# Mutating a nanobody against an actinomycete monooxygenase

The target is a monooxygenase from Actinomycetes: MWAVIGVWDIDADAIEPLRDQLTLMASSKIGLPGFVHGTWTRDGHMIQVYADEADARRYHQAMIDQGAVEPPGVRNVVWAVAEVGAESDASGWTDRAGQHHPPTTSPEPPG

The starting nanobody, numbered sequentially along the chain: EVQLVESGGGLVQAGGSLRLSCVASGITFNTGLTAWYRQPPGNERDWVATILNDLTLYADSVKGRFTVSRDNAKNTLYLQMNSLEPEDTATYYCWDEKYLIWGQGTLVTVSS

Backbone model:
Amino acid sequence: MWAVIGVWDIDADAIEPLRDQLTLMASSKIGLPGFVHGTWTRDGHMIQVYADEADARRYHQAMIDQGAVEPPGVRNVVWAVAEVGAESDASGWTDRAGQHHPPTTSPEPPG
Amino acid sequence: EVQLVESGGGLVQAGGSLRLSCVASGITFNTGLTAWYRQPPGNERDWVATILNDLTLYADSVKGRFTVSRDNAKNTLYLQMNSLEPEDTATYYCWDEKYLIWGQGTLVTVSS
């Protein structure tokens, strides 16, 4: 899996207009080739995970190609693609090969 | 300055067609993620369609009836809406993710 990572420095008066758009950012990606999940913080930072490098780099490069102009009060600090080493959630964790591992501290076998 | 302007809305009978336009100025439609959303009267804004470079996505409710396209030479995003149904009644907005902007919207009313 491959992540697209965005971090911005956002002026106080630009943050509320951004927050109104977070659900648009989330909803517009579902069904993109290779899209697995995404998280957008209320401060406008994000991570999007794709199954393949080509899919992550397609989204990443499309935003670069669109142009360097940013909204007033919004400055990009990080715009990167990185390979996912591991992920976890409440059901367990997933290794680099995509194999799921259940929680190791269960007092009984998951059943 | 920086604007998105939607147009092409109106009153249409069920089964009819409309083409919506979104003209951008001060920003460029080319490769980035742009989308159509709609807000039915008294409801939240719903995702309709996405275009990212050459890739297009549709909400299940409009798939097969609606087509999104982008004309980069005219800096314009289109939404072709066919086989319109009363539940398609909404104000339609175009949205550009990178520039964090949407327009005033265009009202589509589908009568039965």

All structures and binding effects here are computed predictions, with no laboratory measurement behind them.

## Round 1: E97P+Y99Q

Note on E97P+Y99Q: predicted binding drops sharply. In the binder's CDR3, Glu97 forms a salt bridge with target Lys29 and a hydrogen bond with target Tyr59, while Tyr99 rests against target Gln66 and Val69. Proline removes the charge and constrains the backbone, and glutamine gives up the ring. The variant cannot be placed reliably, so the starting design remains the current lead.

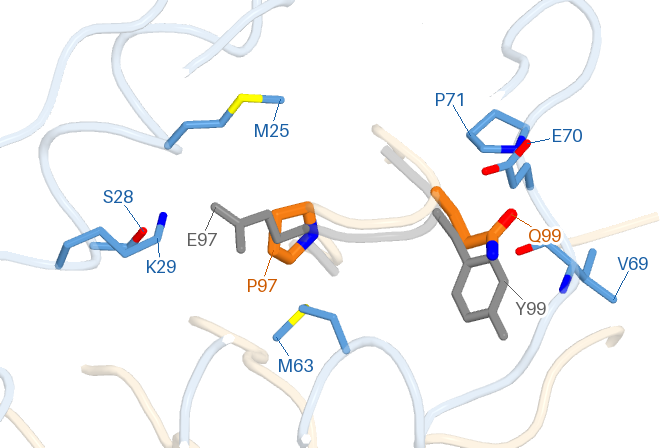
E97P+Y99Q laid onto the earlier pose near target Lys29 and Val69, with old side chains gray, new ones orange and target residues blue. The close-ups each come from a single predicted structure, whose polar contacts are dashed; some don't hold up in repeat predictions, and the text doesn't count them.

## Round 2: K98M

K98M is predicted to leave the binder holding the target far less tightly. Binder Lys98 hydrogen-bonds to the backbone of target Met63 and Gly67. Methionine has no amino group to do that, which may matter in this version of the interface, but no dependable pose confirms it. The mutation is dropped.

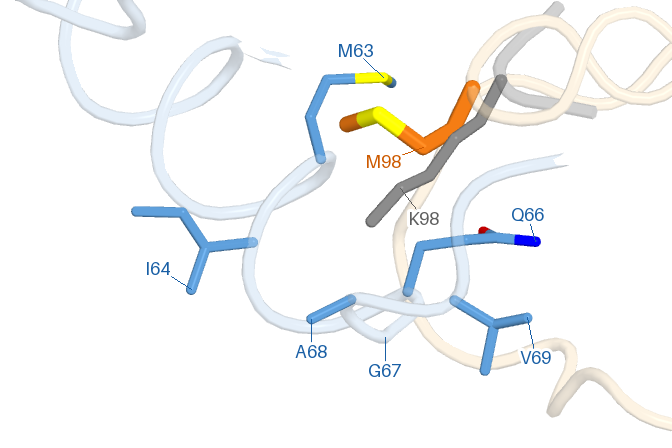
K98M beside target Met63, Gln66 and Gly67.

## Round 3: N30D+L33A+Y99V

Introduced into this binder, N30D+L33A+Y99V is a major setback for modelled binding. Binder Asn30 hydrogen-bonds to the target Asp65 backbone, and binder Leu33 lies against target Lys29. Aspartate might repel that nearby acid, while alanine and valine shrink packing surfaces. The resulting pose is uncertain, the effects cannot be separated, and nothing is kept.

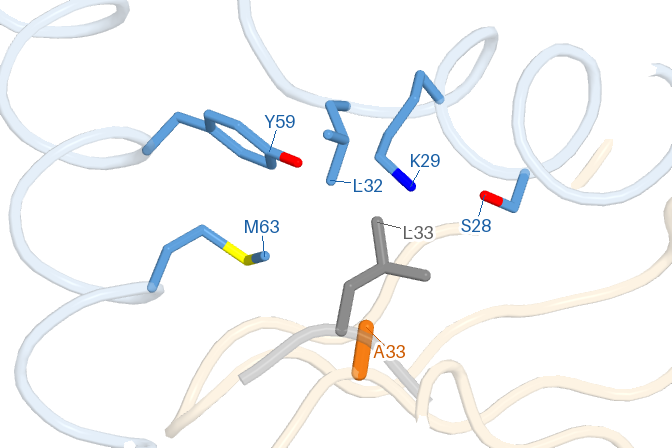
L33A near target Ser28, Lys29 and Leu32.

## Round 4: Y99V+L100Y

Computed affinity following Y99V+L100Y turns out much lower. CDR3 Leu100 sits among target Leu18, Met25 and Pro71, with its backbone hydrogen-bonded to target Gln21. Tyrosine may be too bulky or polar for that greasy patch, though losing the binder's Tyr99 ring could also be responsible. No trustworthy pose emerges, and the current lead stands.

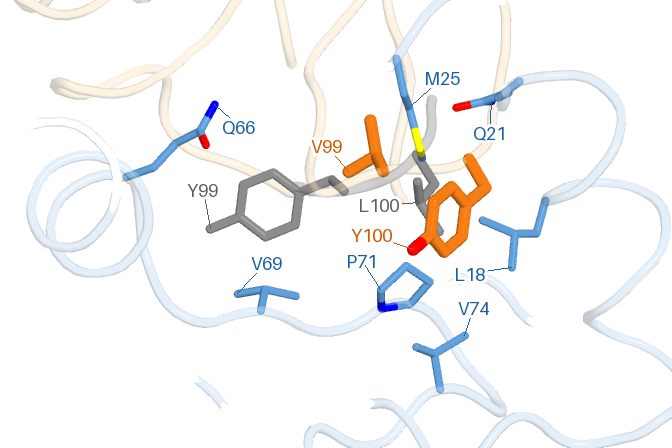
Y99V+L100Y among target Leu18, Met25, Val69 and Pro71.

## Round 5: Y99D+L100N

With Y99D+L100N, predicted binding goes down steeply. Two CDR3 side chains that cover nonpolar target surface become short and polar. Burying such groups costs energy unless they find partners, a plausible explanation that the unresolved complex cannot verify. Both are discarded.

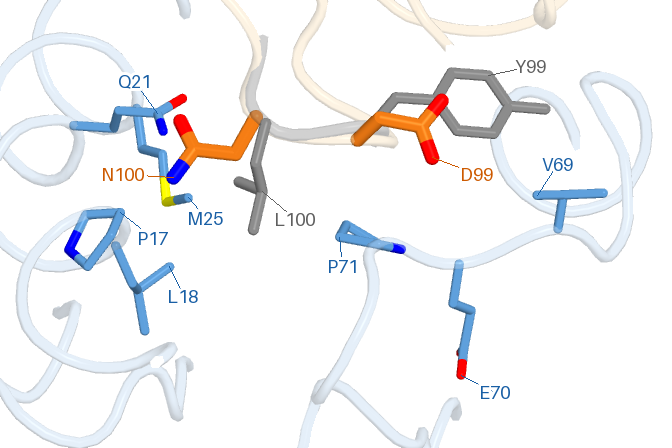
Y99D+L100N laid onto the earlier pose near target Leu18, Met25 and Val69.

## Round 6: G32R+D96A+L100W

G32R+D96A+L100W probably leaves the binder attached much more loosely, according to the prediction. Binder Gly32 lies close to target Ala62, Met63 and Gln66, where arginine may not fit. Alanine cannot keep binder Asp96's hydrogen bond to target Gln66, and tryptophan could overfill the Leu100 site. Without a credible pose these remain guesses, and the set is rejected.

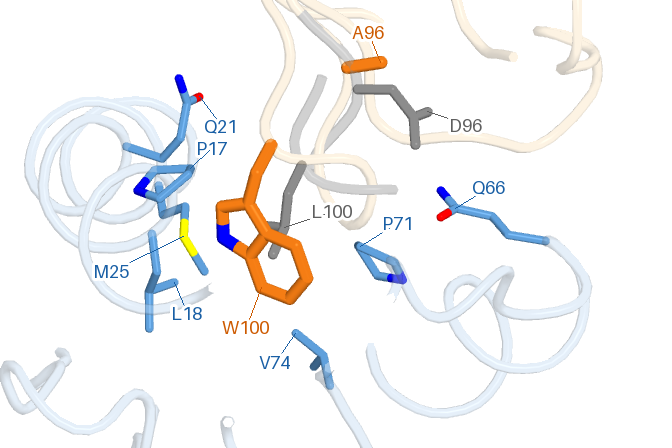
D96A+L100W near target Leu18, Met25 and Gln66.

## Round 7: L57G

In this binder, L57G is an improvement for predicted binding. CDR2 Leu57 presses against the target loop at Gly31 and Leu32, which glycine only grazes. Binder Trp47 now reaches target Ile30 and Gly31, and binder Leu52 reaches target Met63, although CDR1 loses hydrogen bonds to the backbone of target Asp65 and Ala62. Removing the side chain seems to let its neighbours settle closer, so a residue in contact is not necessarily helping. This becomes the current lead.

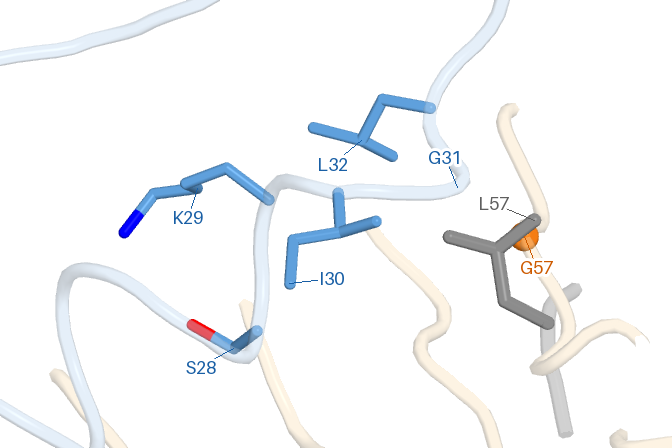
L57G beside target Ile30, Gly31 and Leu32.

## Round 8: T31Q+G57T+E97M

Modelled affinity after T31Q+G57T+E97M comes out lower. Binder Thr57 gains a hydrogen bond to the target Gly31 backbone, but binder Trp47 loses contact with that residue. Binder Gln31 gives up threonine's bonds to the backbone of target Asp65 and Gln66. Binder Met97 still touches target Lys29 but cannot pair with its charge. Any of these losses could contribute, and none of the mutations stays.

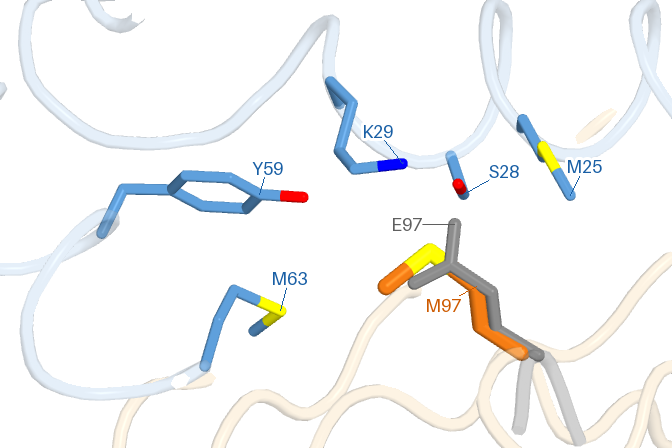
E97M near target Lys29, Tyr59 and Met63.

## Round 9: N53G

Note on N53G: predicted binding stays about where it is. CDR2 Asn53 merely brushes target Ala62 and Asp65, and glycine makes no lasting contact. The asparagine apparently contributes little, and the current lead is unchanged.

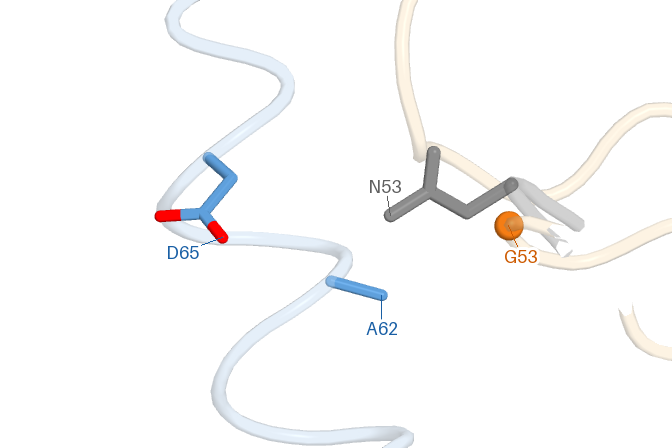
N53G near target Ala62 and Asp65.

## Round 10: L33S

L33S is expected to leave the binder gripping less tightly. CDR1 Leu33 leans on target Lys29, and serine loses that contact. Lysine has a long hydrocarbon stem beneath its charge, which probably suits a nonpolar neighbour. New packing elsewhere, on target Gln66 and Pro17, does not compensate, so leucine stays.

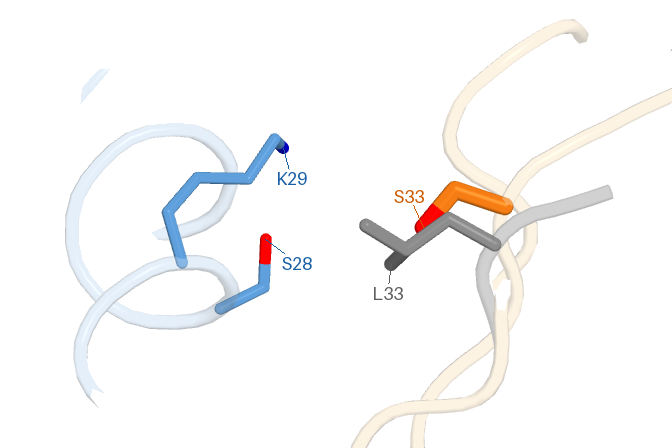
L33S beside target Ser28 and Lys29.

## Round 11: Y58E

Introduced here, Y58E is a roughly neutral change for computed binding. Binder Tyr58 only skims target Gly31, and glutamate finds no steady partner. CDR1 gains hydrogen bonds to target Asp65 and Gln66 while binder Leu52 leaves target Met63, perhaps an even trade. The mutation is not carried forward.

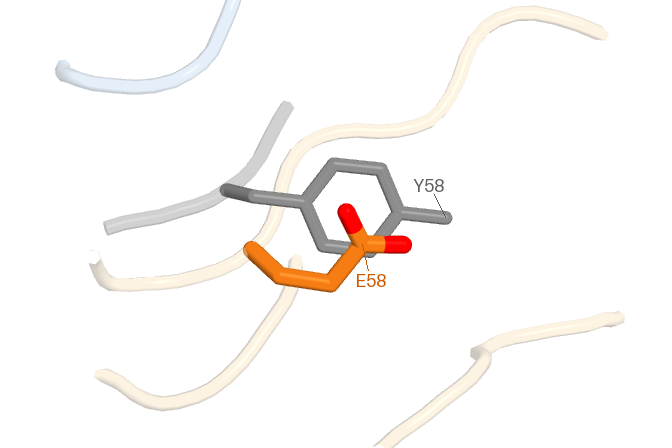
Y58E, with no target residue close enough to draw.

## Round 12: T31I+K98M

Predicted affinity following T31I+K98M turns out higher. In the current lead, binder Lys98 has already lost its original hydrogen bonds and hardly meets the target. Methionine instead nestles against target Ala68 and Pro71. Binder Ile31 bonds to target Gln66 through its own backbone, and binder Phe29 gains contact with target Pro72.

Compare round 2, where K98M alone fares badly. There may now be less to lose by replacing lysine, or T31I may supply the benefit. Both enter the current lead.

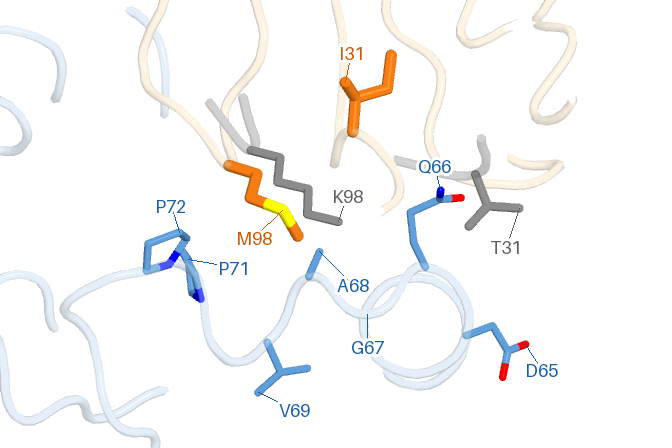
T31I+K98M near target Gln66, Ala68 and Pro71.

## Round 13: F29G+I31R+N53S

With F29G+I31R+N53S, modelled binding goes up. Binder Gly29 gives up the contact with target Pro72, which binder Tyr99 takes over. Binder Ser53 settles against target Gln66, and binder Asn30 against target Gln66 and Gly67, while binder Arg31 scarcely reaches the target. Glycine's flexibility may let CDR1 rearrange, but no single mutation can be credited. All three are carried forward.

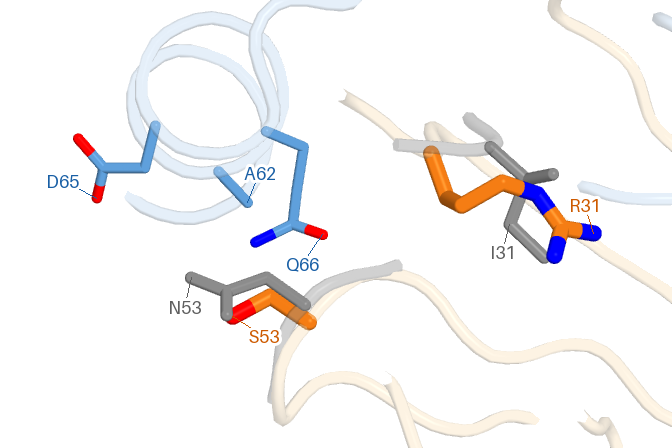
I31R+N53S near target Ala62, Asp65 and Gln66.

## Round 14: L55V+L100M

L55V+L100M is predicted to loosen the binder's hold. Binder Val55 keeps contact with target Arg58 but exchanges target Tyr59 for Pro33. Binder Met100 exchanges target Pro17 for Met25 and loses the backbone hydrogen bond to target Gln21. Both replacements are hydrophobic, which suggests that shape matters too. The leucines remain.

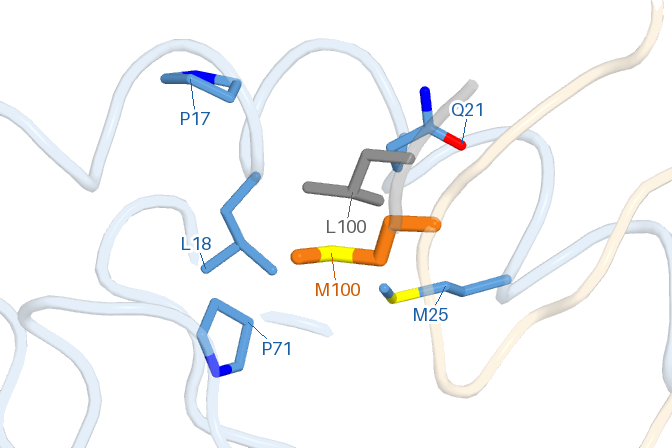
L100M among target Pro17, Leu18, Gln21 and Met25.

## Round 15: Y58H

In this binder, Y58H is essentially neutral for predicted binding. Histidine, like tyrosine, only grazes target Gly31. Together with Y58E, this points to a tolerant position at the interface edge. The current lead keeps tyrosine.

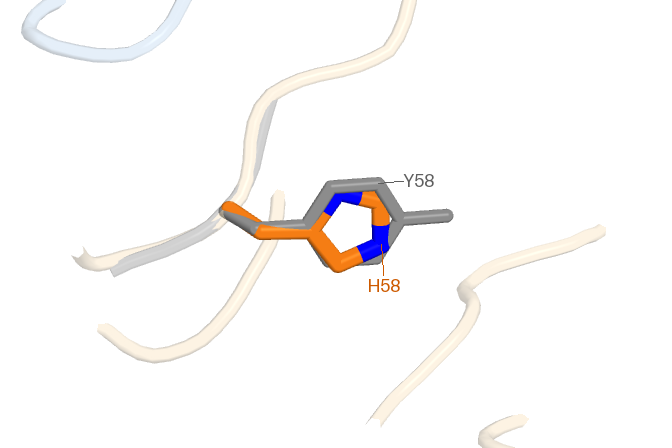
Y58H, with no target residue near enough to show.

## Round 16: N30G+G57N+L100F

Computed affinity after N30G+G57N+L100F is far lower. The mutations remove a side chain lying on target Gln66 and Gly67, restore bulk beside target Gly31, and put a rigid ring near target Pro17 and Leu18. Each could hurt, but the variant has no convincing pose to inspect and is set aside.

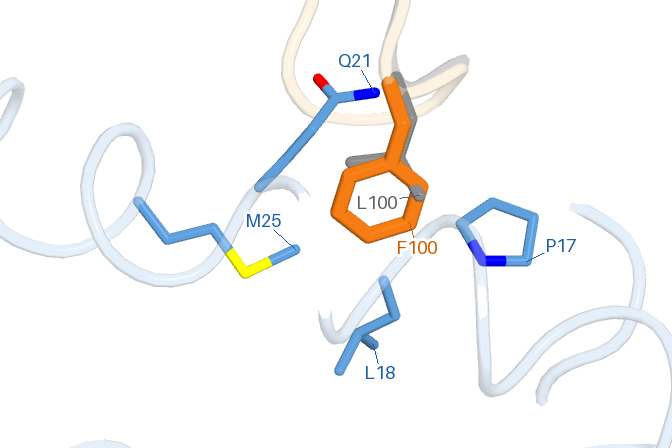
L100F laid onto the earlier pose near target Pro17, Leu18 and Gln21.

## Round 17: G32M+L55Y+W95L

Note on G32M+L55Y+W95L: predicted binding falls a long way. Binder Met32 meets target Gln66, and binder Tyr55 adds packing and a hydrogen bond to the target Pro33 backbone. However, binder Trp95 hydrogen-bonds to target Gln21 and covers target Leu24 and Met25, and leucine does neither. Binder Leu33 also leaves target Lys29. Losing the tryptophan is a likely cause, though it is not tested alone, and the set is dropped.

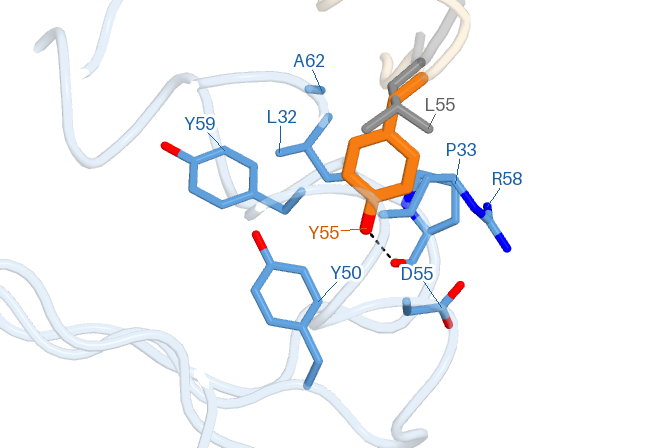
L55Y beside target Leu32, Pro33, Arg58 and Tyr59.

## The final design and what the target wants

The best design comes from round 13. It carries F29G+T31R+N53S+L57G+K98M, has a confidently modelled interface and is predicted to bind far better than the start.

Its sequence: EVQLVESGGGLVQAGGSLRLSCVASGITGNRGLTAWYRQPPGNERDWVATILSDLTGYADSVKGRFTVSRDNAKNTLYLQMNSLEPEDTATYYCWDEMYLIWGQGTLVTVSS

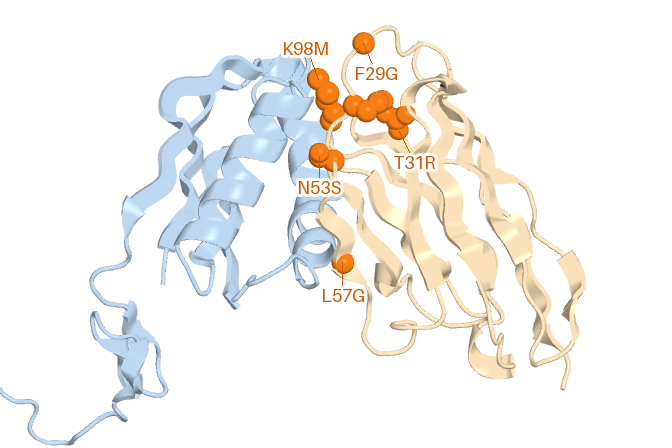
The final complex, with the target pale blue, the binder pale orange and side chains that differ from the start as orange spheres.

The predictions favor hydrophobic side chains of the proper shape along the target's Pro17 to Met25 stretch: leucine at binder position 100, and tryptophan at 95, which also bonds to target Gln21. Target Lys29 appears to want both an acid, binder Glu97, and a nonpolar neighbour, binder Leu33. The binder's Tyr37, Trp47 and Thr50, never mutated here, hold the region around target Ser28, while its Leu52 and Leu55 cover the helix bearing target Tyr59.

They also favor glycine at binder position 57, leaving room beside the target's Gly31 loop. Binder Met98 suits the patch at target Ala68 and Pro71, but is favored only alongside other mutations. Binder positions 53 and 58 look tolerant. Avoid shrinking binder Leu33, and be wary of refilling position 57 or replacing Trp95, Glu97, Tyr99 or Leu100, bearing in mind that those last four are tested only in combinations.